The target was a bacterial rhodanese-like domain-containing protein.

Target sequence: MAQSNTKEAQWADITNRAGIPEVETDWVADHFDEVRVIDVRERDELEGSLGHIAGIEHVPLGDVWEASKKWNLGDKIVVLCRSGGRSGRAARSLETNGFTRVASMAGGMLKWNDEGRPVVRNL

Starting nanobody, numbered sequentially rather than by an antibody scheme: QVQLVESGGGLVQAGGSLRLSCAASGFTFSRKFMYWYRQAPGKEREWVAAIASRRGTTEYADSVKGRFTISRDNAKNTVYLQMNSLKPEDTAVYYCYVYISGPYWGQGTQVTVSA

Predicted starting complex, target first:
Amino acid sequence: MAQSNTKEAQWADITNRAGIPEVETDWVADHFDEVRVIDVRERDELEGSLGHIAGIEHVPLGDVWEASKKWNLGDKIVVLCRSGGRSGRAARSLETNGFTRVASMAGGMLKWNDEGRPVVRNL
Amino acid sequence: QVQLVESGGGLVQAGGSLRLSCAASGFTFSRKFMYWYRQAPGKEREWVAAIASRRGTTEYADSVKGRFTISRDNAKNTVYLQMNSLKPEDTAVYYCYVYISGPYWGQGTQVTVSA
């Protein structure tokens, strides 16, 4: 149990932080097209100062549970939000409901932007 | 080392078309998202279109949706922007962009759309 403490070695470079499976922004950038990447912020945040990652799947946090009923439980899913708070809760909730390959992007769009990584937004 | 070279800009009448190209080198092109941005005089540089690396998923700014098409040819390490139904407000310098441990921009190519 305590000896093997993450699923990161199987599908992603996961670090568990306080029970939340996380991946770093550089992992997400390198594997974006290999997994589902879901932004759980509100729609207006996607066009705000932090922008969004091009091609992102958008499911506001309040809609995640209902939307997830149609998802495959084995999908590789990274969730992200502004700072990682909402997406961490979403990742934990999805795991509790049978998803086996879920992680939150550590630091969210704040870290993504701080690193100068590309974002898009409509003006 | 990393190079992005845009071409295909020019002067065109409103309603016309242009096809921009961006030849890329110095990185694994097939694994990177490619972007087009533009900057009109006195305005911020704005995003125009993006194309994903492997699955080819595309996204467009609302102002160009339906008129512009981004595409890529991984065999030629080239990304394209087909611009149709051009309007004077599309006049700008168009830039190719990629992120590889940091941002890389091309020098830009001027597109001028006359009434």
């Amino acid at each position: 149990m305590a000896q093997s403490n993450t699923k990161e070695a199987q599908w992603a470079d996961i670090t568990n932080r306080a029970g939340i499976p996380e991946v770093e922004t550089d992992w997400v950038a390198d594997h974006f097209d290999e997994v589902r990447v879901i932004d759980v912020r509100e729609r207006d945040e996607l066009e705000g100062s932090l922008g969004h990652i091009a091609g992102i799947e958008h499911v506001p946090l309040g809609d995640v549970w209902e939307a997830s009923k149609k998802w495959n439980l084995g999908d590789k899913i990274v969730v992200l939000c502004r700072s990682g708070g909402r997406s961490g809760r979403a990742a934990r909730s999805l795991e509790t409901n049978g998803f086996t390959r879920v992680a939150s992007m550590a630091g969210g769009m704040l870290k993504w932007n701080d690193e100068g990584r590309p974002v898009v937004r409509n003006l | 080392q990393v190079q992005l070279v845009e071409s295909g800009g020019g002067l065109v009448q409103a309603g016309g078309s242009l096809r921009l190209s961006c030849a890329a080198s110095g990185f694994t092109f097939s694994r990177k998202f490619m972007y087009w941005y533009r900057q009109a005089p006195g305005k911020e540089r704005e995003w125009v279109a993006a194309i994903a690396s492997r699955r080819g998923t595309t996204e467009y700014a609302d102002s160009v949706k339906g008129r512009f098409t981004i595409s890529r040819d991984n065999a030629k390490n080239t990304v394209y922007l087909q611009m149709n139904s051009l309007k004077p407000e599309d006049t700008a310098v168009y830039y190719c962009y990629v992120y590889i441990s940091g941002p890389y921009w091309g020098q830009g190519t001027q597109v001028t759309v006359s009434a």

All structures and binding outcomes described here were predicted by computation, not measured.

The first mutant of the binder, Lys32Arg/Phe33Asn/Arg54Tyr, was expected to hurt binding severely relative to the starting design, which served as the baseline. There, binder Lys32 and Arg54 formed salt bridges with target Asp30 and Glu34, while binder Phe33 lay against target Phe32 and Asp33. The mutant could not be placed reliably, and no single substitution could be blamed.

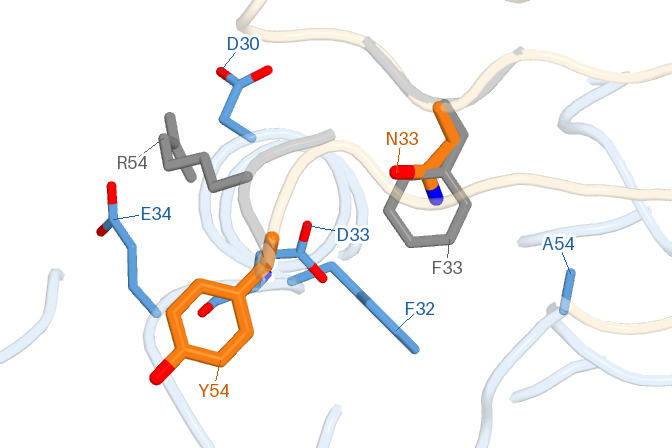
Arg54Tyr and Phe33Asn overlaid on the baseline pose near target Phe32, Asp33 and Glu34, with old side chains gray, new ones orange and target residues blue. Throughout, dashed lines are the polar contacts of just the one model drawn; some don't hold up in repeat predictions, and the text doesn't count them.

Phe33Leu, in CDR1, was expected to make little difference, and the baseline was retained. Leucine still touched target Phe32 but no longer Asp33, and binder Arg55 lost a hydrogen bond to that aspartate's backbone. A sizeable aliphatic group could apparently stand in for the ring.

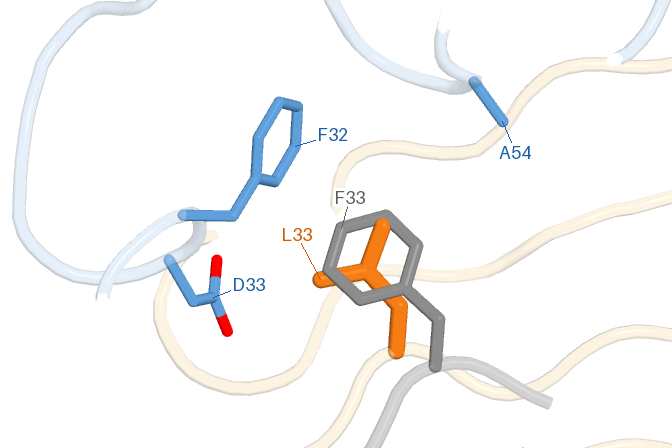
Phe33Leu beside target Phe32, Asp33 and Ala54.

Tyr35Lys/Ser53Thr/Tyr97Leu was expected to hurt considerably. In the baseline, both binder tyrosines rested on target Pro118, with Tyr35 also reaching Val120, and binder Ser53 hydrogen-bonded to target Asp33. No dependable complex emerged, possibly because two rings had been withdrawn from a nonpolar patch.

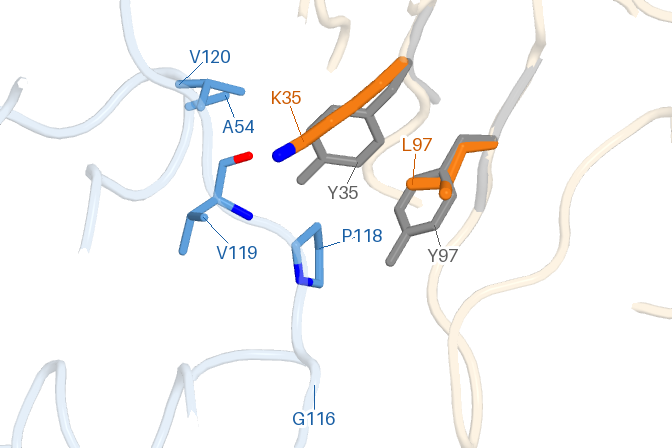
Tyr35Lys and Tyr97Leu superposed on the baseline pose near target Pro118 and Val120.

Arg54Ser, in CDR2, was expected to hurt. Serine preserved the backbone hydrogen bond to target Asp33 and added another through its side chain, but gave up the arginine's packing against target Asp33 and Glu34 and its salt bridge to the latter. The new bond seemed insufficient compensation.

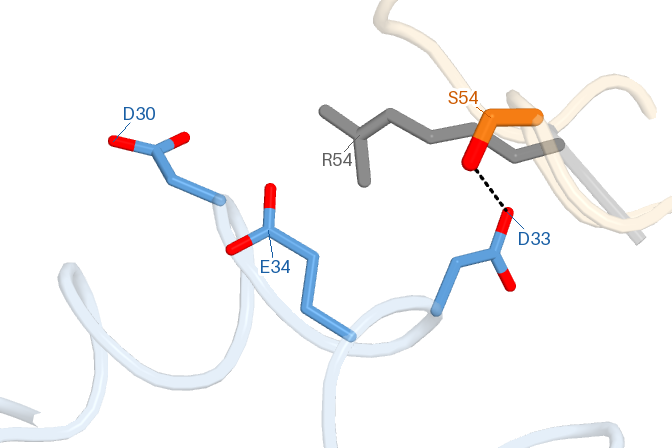
Arg54Ser with target Asp30, Asp33 and Glu34.

A large penalty was predicted for Phe33Arg, which left the binding orientation uncertain. Although target Asp33 offered a negative charge nearby, this binder position also faced target Phe32. Given the tolerance of leucine, nonpolar contact probably mattered more here than charge pairing.

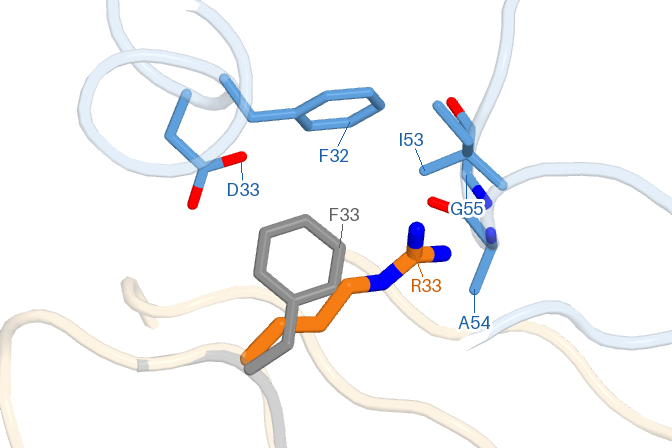
Phe33Arg overlaid on the baseline pose near target Phe32, Asp33 and Ala54.

Phe33Tyr/Ala52Arg/Arg55Asn was likewise expected to hurt greatly. Binder Ala52 had only grazed target Asp33, whereas binder Arg55 had lain against it and formed hydrogen bonds. Crowding at position 52 or the shorter side chain at 55 might have contributed, but without a credible pose these remained conjectures.

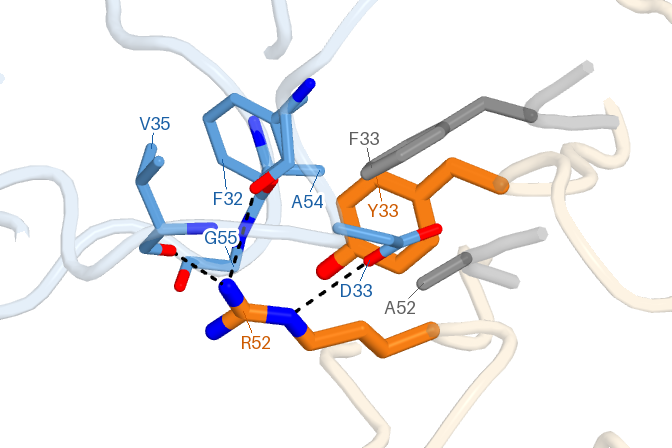
Phe33Tyr and Ala52Arg near target Phe32, Asp33 and Val35.

Tyr35Glu, in CDR1, was expected to do substantial harm on its own. The tyrosine had covered target Pro118 and Val120, and with glutamate the binder found no convincing position. A carboxylate is costly to strip of water, and these nonpolar side chains offered it nothing in return.

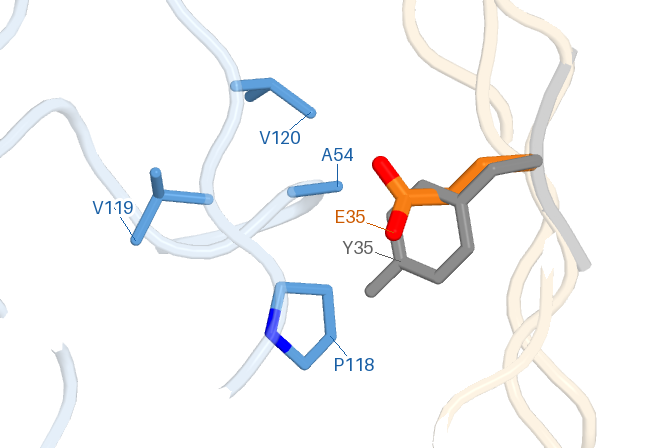
Tyr35Glu superposed on the baseline pose beside target Pro118 and Val120.

For Lys32Gly/Tyr35His/Tyr99Phe, the prediction was again much weaker binding. The substitutions removed the charge that paired with target Asp30, shrank the ring over target Pro118 and Val120, and deleted the hydroxyl with which binder Tyr99 could bond to the backbone of target Glu115. The complex was too uncertain to separate these effects.

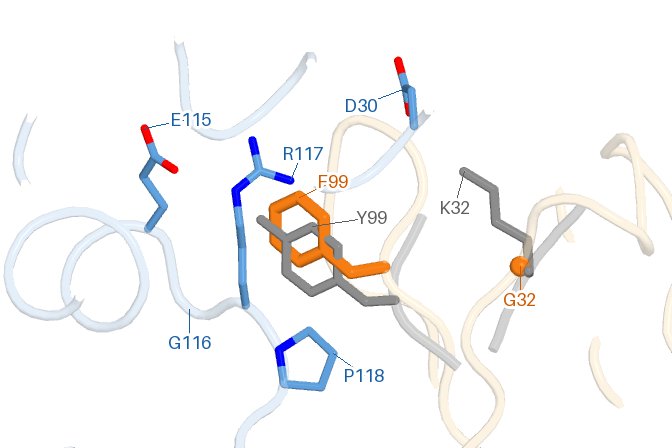
Tyr99Phe and Lys32Gly with target Asp30, Glu115 and Pro118.

Lys32Arg/Phe33Asn/Arg54Phe was expected to hurt badly, and it too lacked a trustworthy pose. It differed from the first mutant only by a hydroxyl at binder position 54. Both placed a small polar residue opposite target Phe32 and removed the charge facing target Glu34.

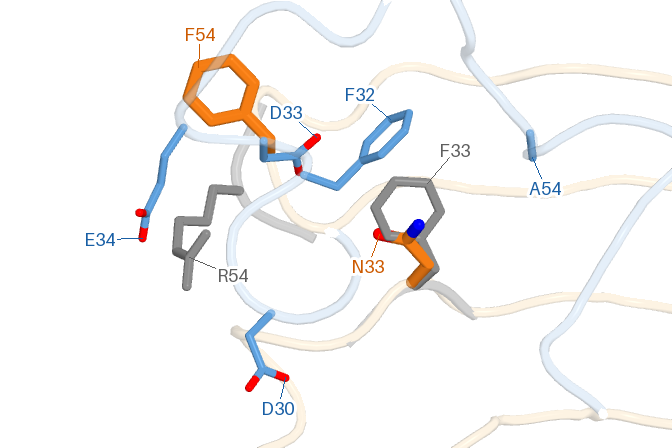
Arg54Phe and Phe33Asn overlaid on the baseline pose near target Phe32, Asp33 and Glu34.

Ala52Ser/Arg54Gln/Tyr99Trp was expected to help greatly and became the new baseline. Binder Ser52 gained a hydrogen bond to target Asp33, which alanine's methyl group could not make. Binder Gln54 kept the backbone bond to that residue but lost the arginine's packing and its salt bridge with target Glu34, so the bridge was evidently dispensable in this combination. In CDR3, Trp99 lay along target Gly116, Arg117 and Pro118 as tyrosine had, but bonded to the backbone of Gly116 instead of Glu115. The broader ring may have suited this loop, although no substitution could be credited individually.

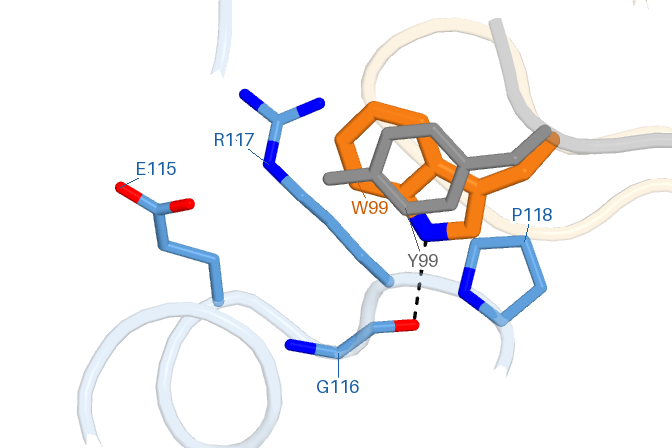
Tyr99Trp against target Glu115, Gly116, Arg117 and Pro118.

Against this baseline, Ser52Tyr/Gln54Asn/Glu59Trp was expected to hurt heavily. Binder Ser52 and Gln54 had bonded to target Asp33, and binder Glu59 to target His52 and the backbone of Gly55. No reliable arrangement was found, perhaps because two bulky rings had displaced compact hydrogen-bonding groups.

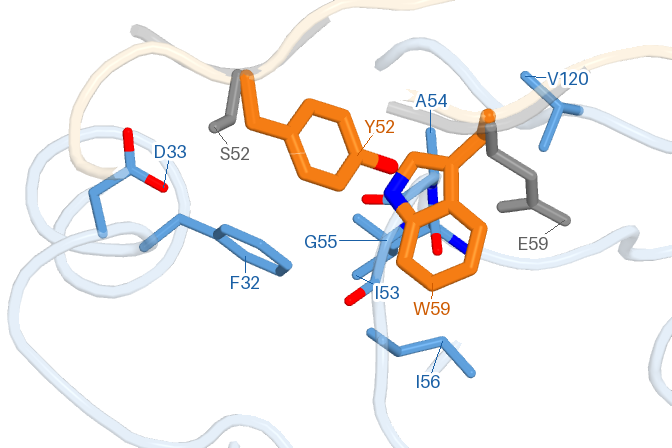
Glu59Trp and Ser52Tyr superposed on the baseline pose near target Asp33, Ala54 and Gly55.

Ser53Ala, in CDR2, was expected to help, and it was carried into the baseline. Alanine gave up the side-chain hydrogen bond to target Asp33 but kept the backbone one, and binder Gln54 now nestled against that aspartate. With binder Ser52 already supplying a hydroxyl, a second may have been redundant, and its removal may have let the loop settle closer.

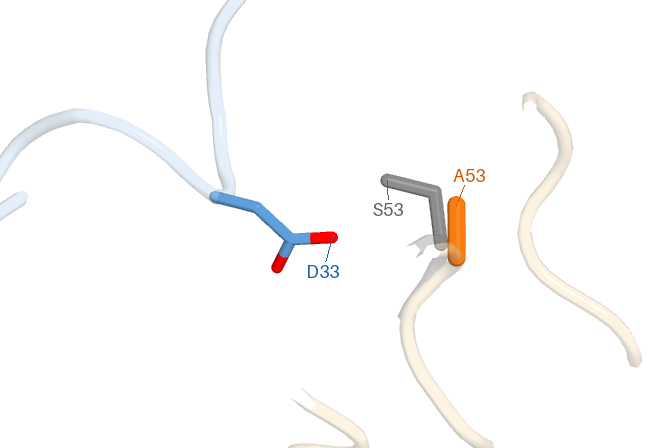
Ser53Ala beside target Asp33.

Phe33Asn/Gln54Ile/Ile100Ala was expected to hurt markedly, and its placement was unresolved. Binder Phe33 had by now been contacting target Phe32 and Ala54, binder Gln54 had engaged target Asp33, and binder Ile100 had no persistent partner. Lost nonpolar contact at position 33 was a plausible but unisolated cause.

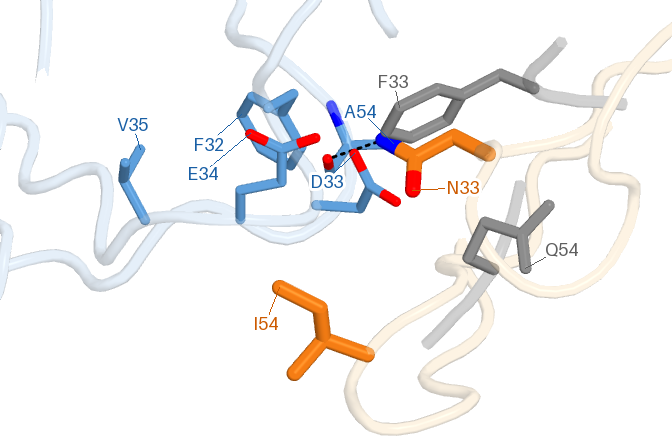
Phe33Asn and Gln54Ile near target Phe32, Asp33 and Ala54.

A steep fall in predicted binding followed Arg31Lys/Arg55Tyr/Tyr97Met. Binder Tyr55 still leaned on target Asp33, but the arginine's hydrogen bonds, including those to the backbones of target Asp33 and Val35, were gone. Binder positions 31 and 97 lost their marginal contacts with target Asp30 and Pro118, respectively, and binder Thr57 parted from target Gly55. The lost hydrogen bonds seemed the likeliest explanation, though position 55 was not tested alone.

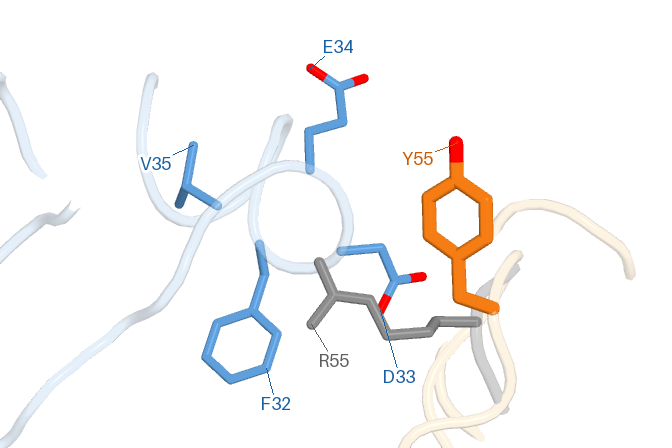
Arg55Tyr with target Phe32, Asp33, Glu34 and Val35.

Phe33Asn/Ala53Ser/Trp99Tyr was expected to hurt sharply and gave no well-defined complex. It restored two starting residues, one facing target Asp33 and the other the Gly116 to Pro118 loop, while removing the ring beside target Phe32. Every mutant carrying binder Asn33 had fared poorly, but always alongside other substitutions.

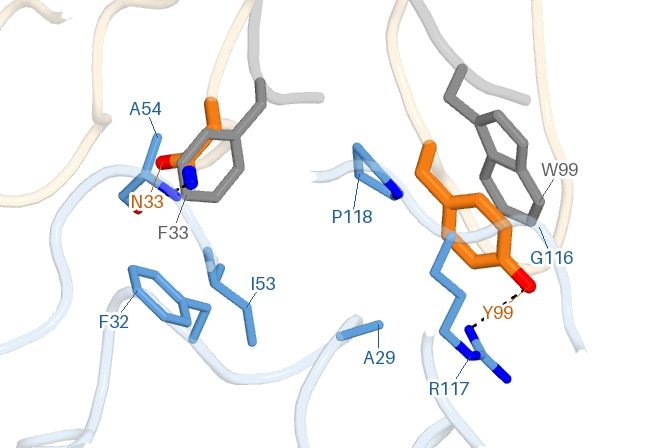
Trp99Tyr and Phe33Asn near target Phe32, Gly116 and Pro118.

Glu59Pro, in CDR2, was expected to be highly detrimental. Glutamate had lain against target His52 and hydrogen-bonded to it and to the backbone of target Gly55. Proline's side chain can form neither bond and may also have distorted the binder's strand, either of which could explain why no stable pose was predicted.

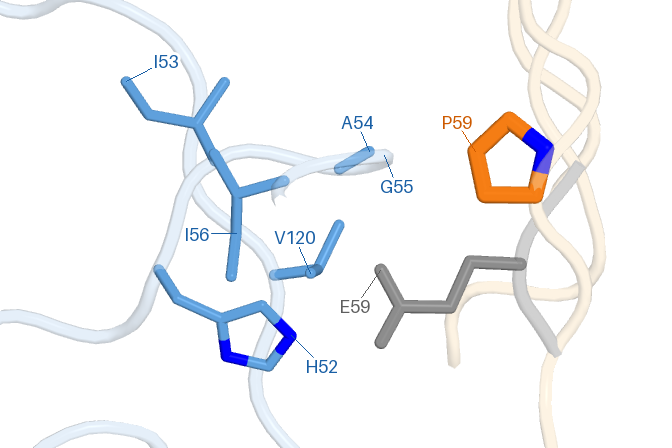
Glu59Pro near target His52, Ala54 and Gly55.

Phe33Val was expected to hurt a great deal. Valine made no lasting contact where phenylalanine had met target Phe32 and Ala54, and binder Thr57 again lost touch with target Gly55. Since leucine had been tolerated in the starting design, the shorter, β-branched valine probably lacked the necessary reach.

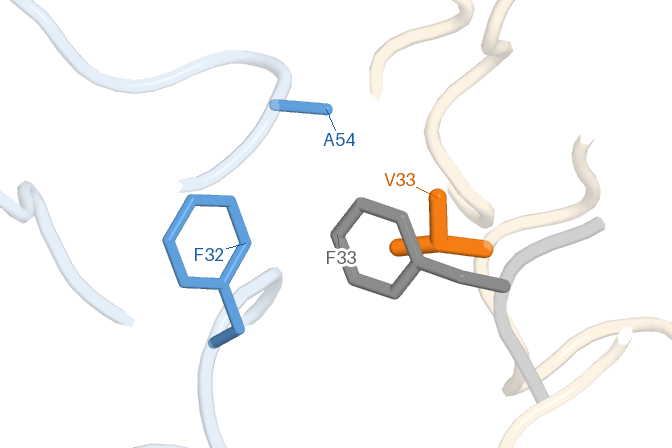
Phe33Val opposite target Phe32 and Ala54.

The best design overall was therefore Ala52Ser/Ser53Ala/Arg54Gln/Tyr99Trp, which had a confidently modelled interface and was expected to bind far better than the starting nanobody.

Final sequence: QVQLVESGGGLVQAGGSLRLSCAASGFTFSRKFMYWYRQAPGKEREWVAAISAQRGTTEYADSVKGRFTISRDNAKNTVYLQMNSLKPEDTAVYYCYVWISGPYWGQGTQVTVSA

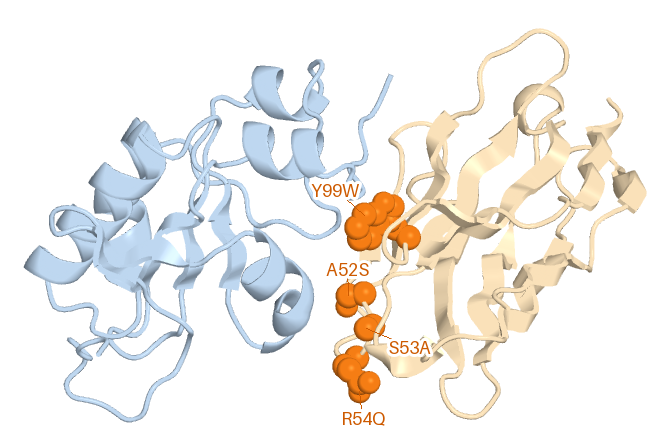
The whole final complex, with the target pale blue, the binder pale orange and side chains that differ from the start as orange spheres.

Taken together, the predictions favored a binder that surrounded target Asp33, in a helix, with hydrogen bonds from CDR2. These came from the backbone at binder positions 53 to 55, a small hydroxyl at 52 and a long donor, arginine, at 55. Alanine was preferred to serine at 53. Glutamine served at 54 in the final combination, whereas serine alone there was unfavorable. Binder Glu59 added polar contacts with target His52 and Gly55.

Around this polar center, the predictions favored substantial hydrophobic side chains: phenylalanine, or possibly leucine, at binder position 33 against target Phe32, tyrosine at 35 over target Pro118 and Val120, and a ring bearing a donor, here tryptophan, at 99 along target Gly116 to Pro118. The binder's framework residues Glu46, Trp47 and Asp62 contacted target Val120 to Leu123 but were never varied. The clearest things to avoid were arginine or valine at binder position 33, glutamate at 35 and proline at 59, while bulky residues at 52 were disfavored only in combination with other substitutions.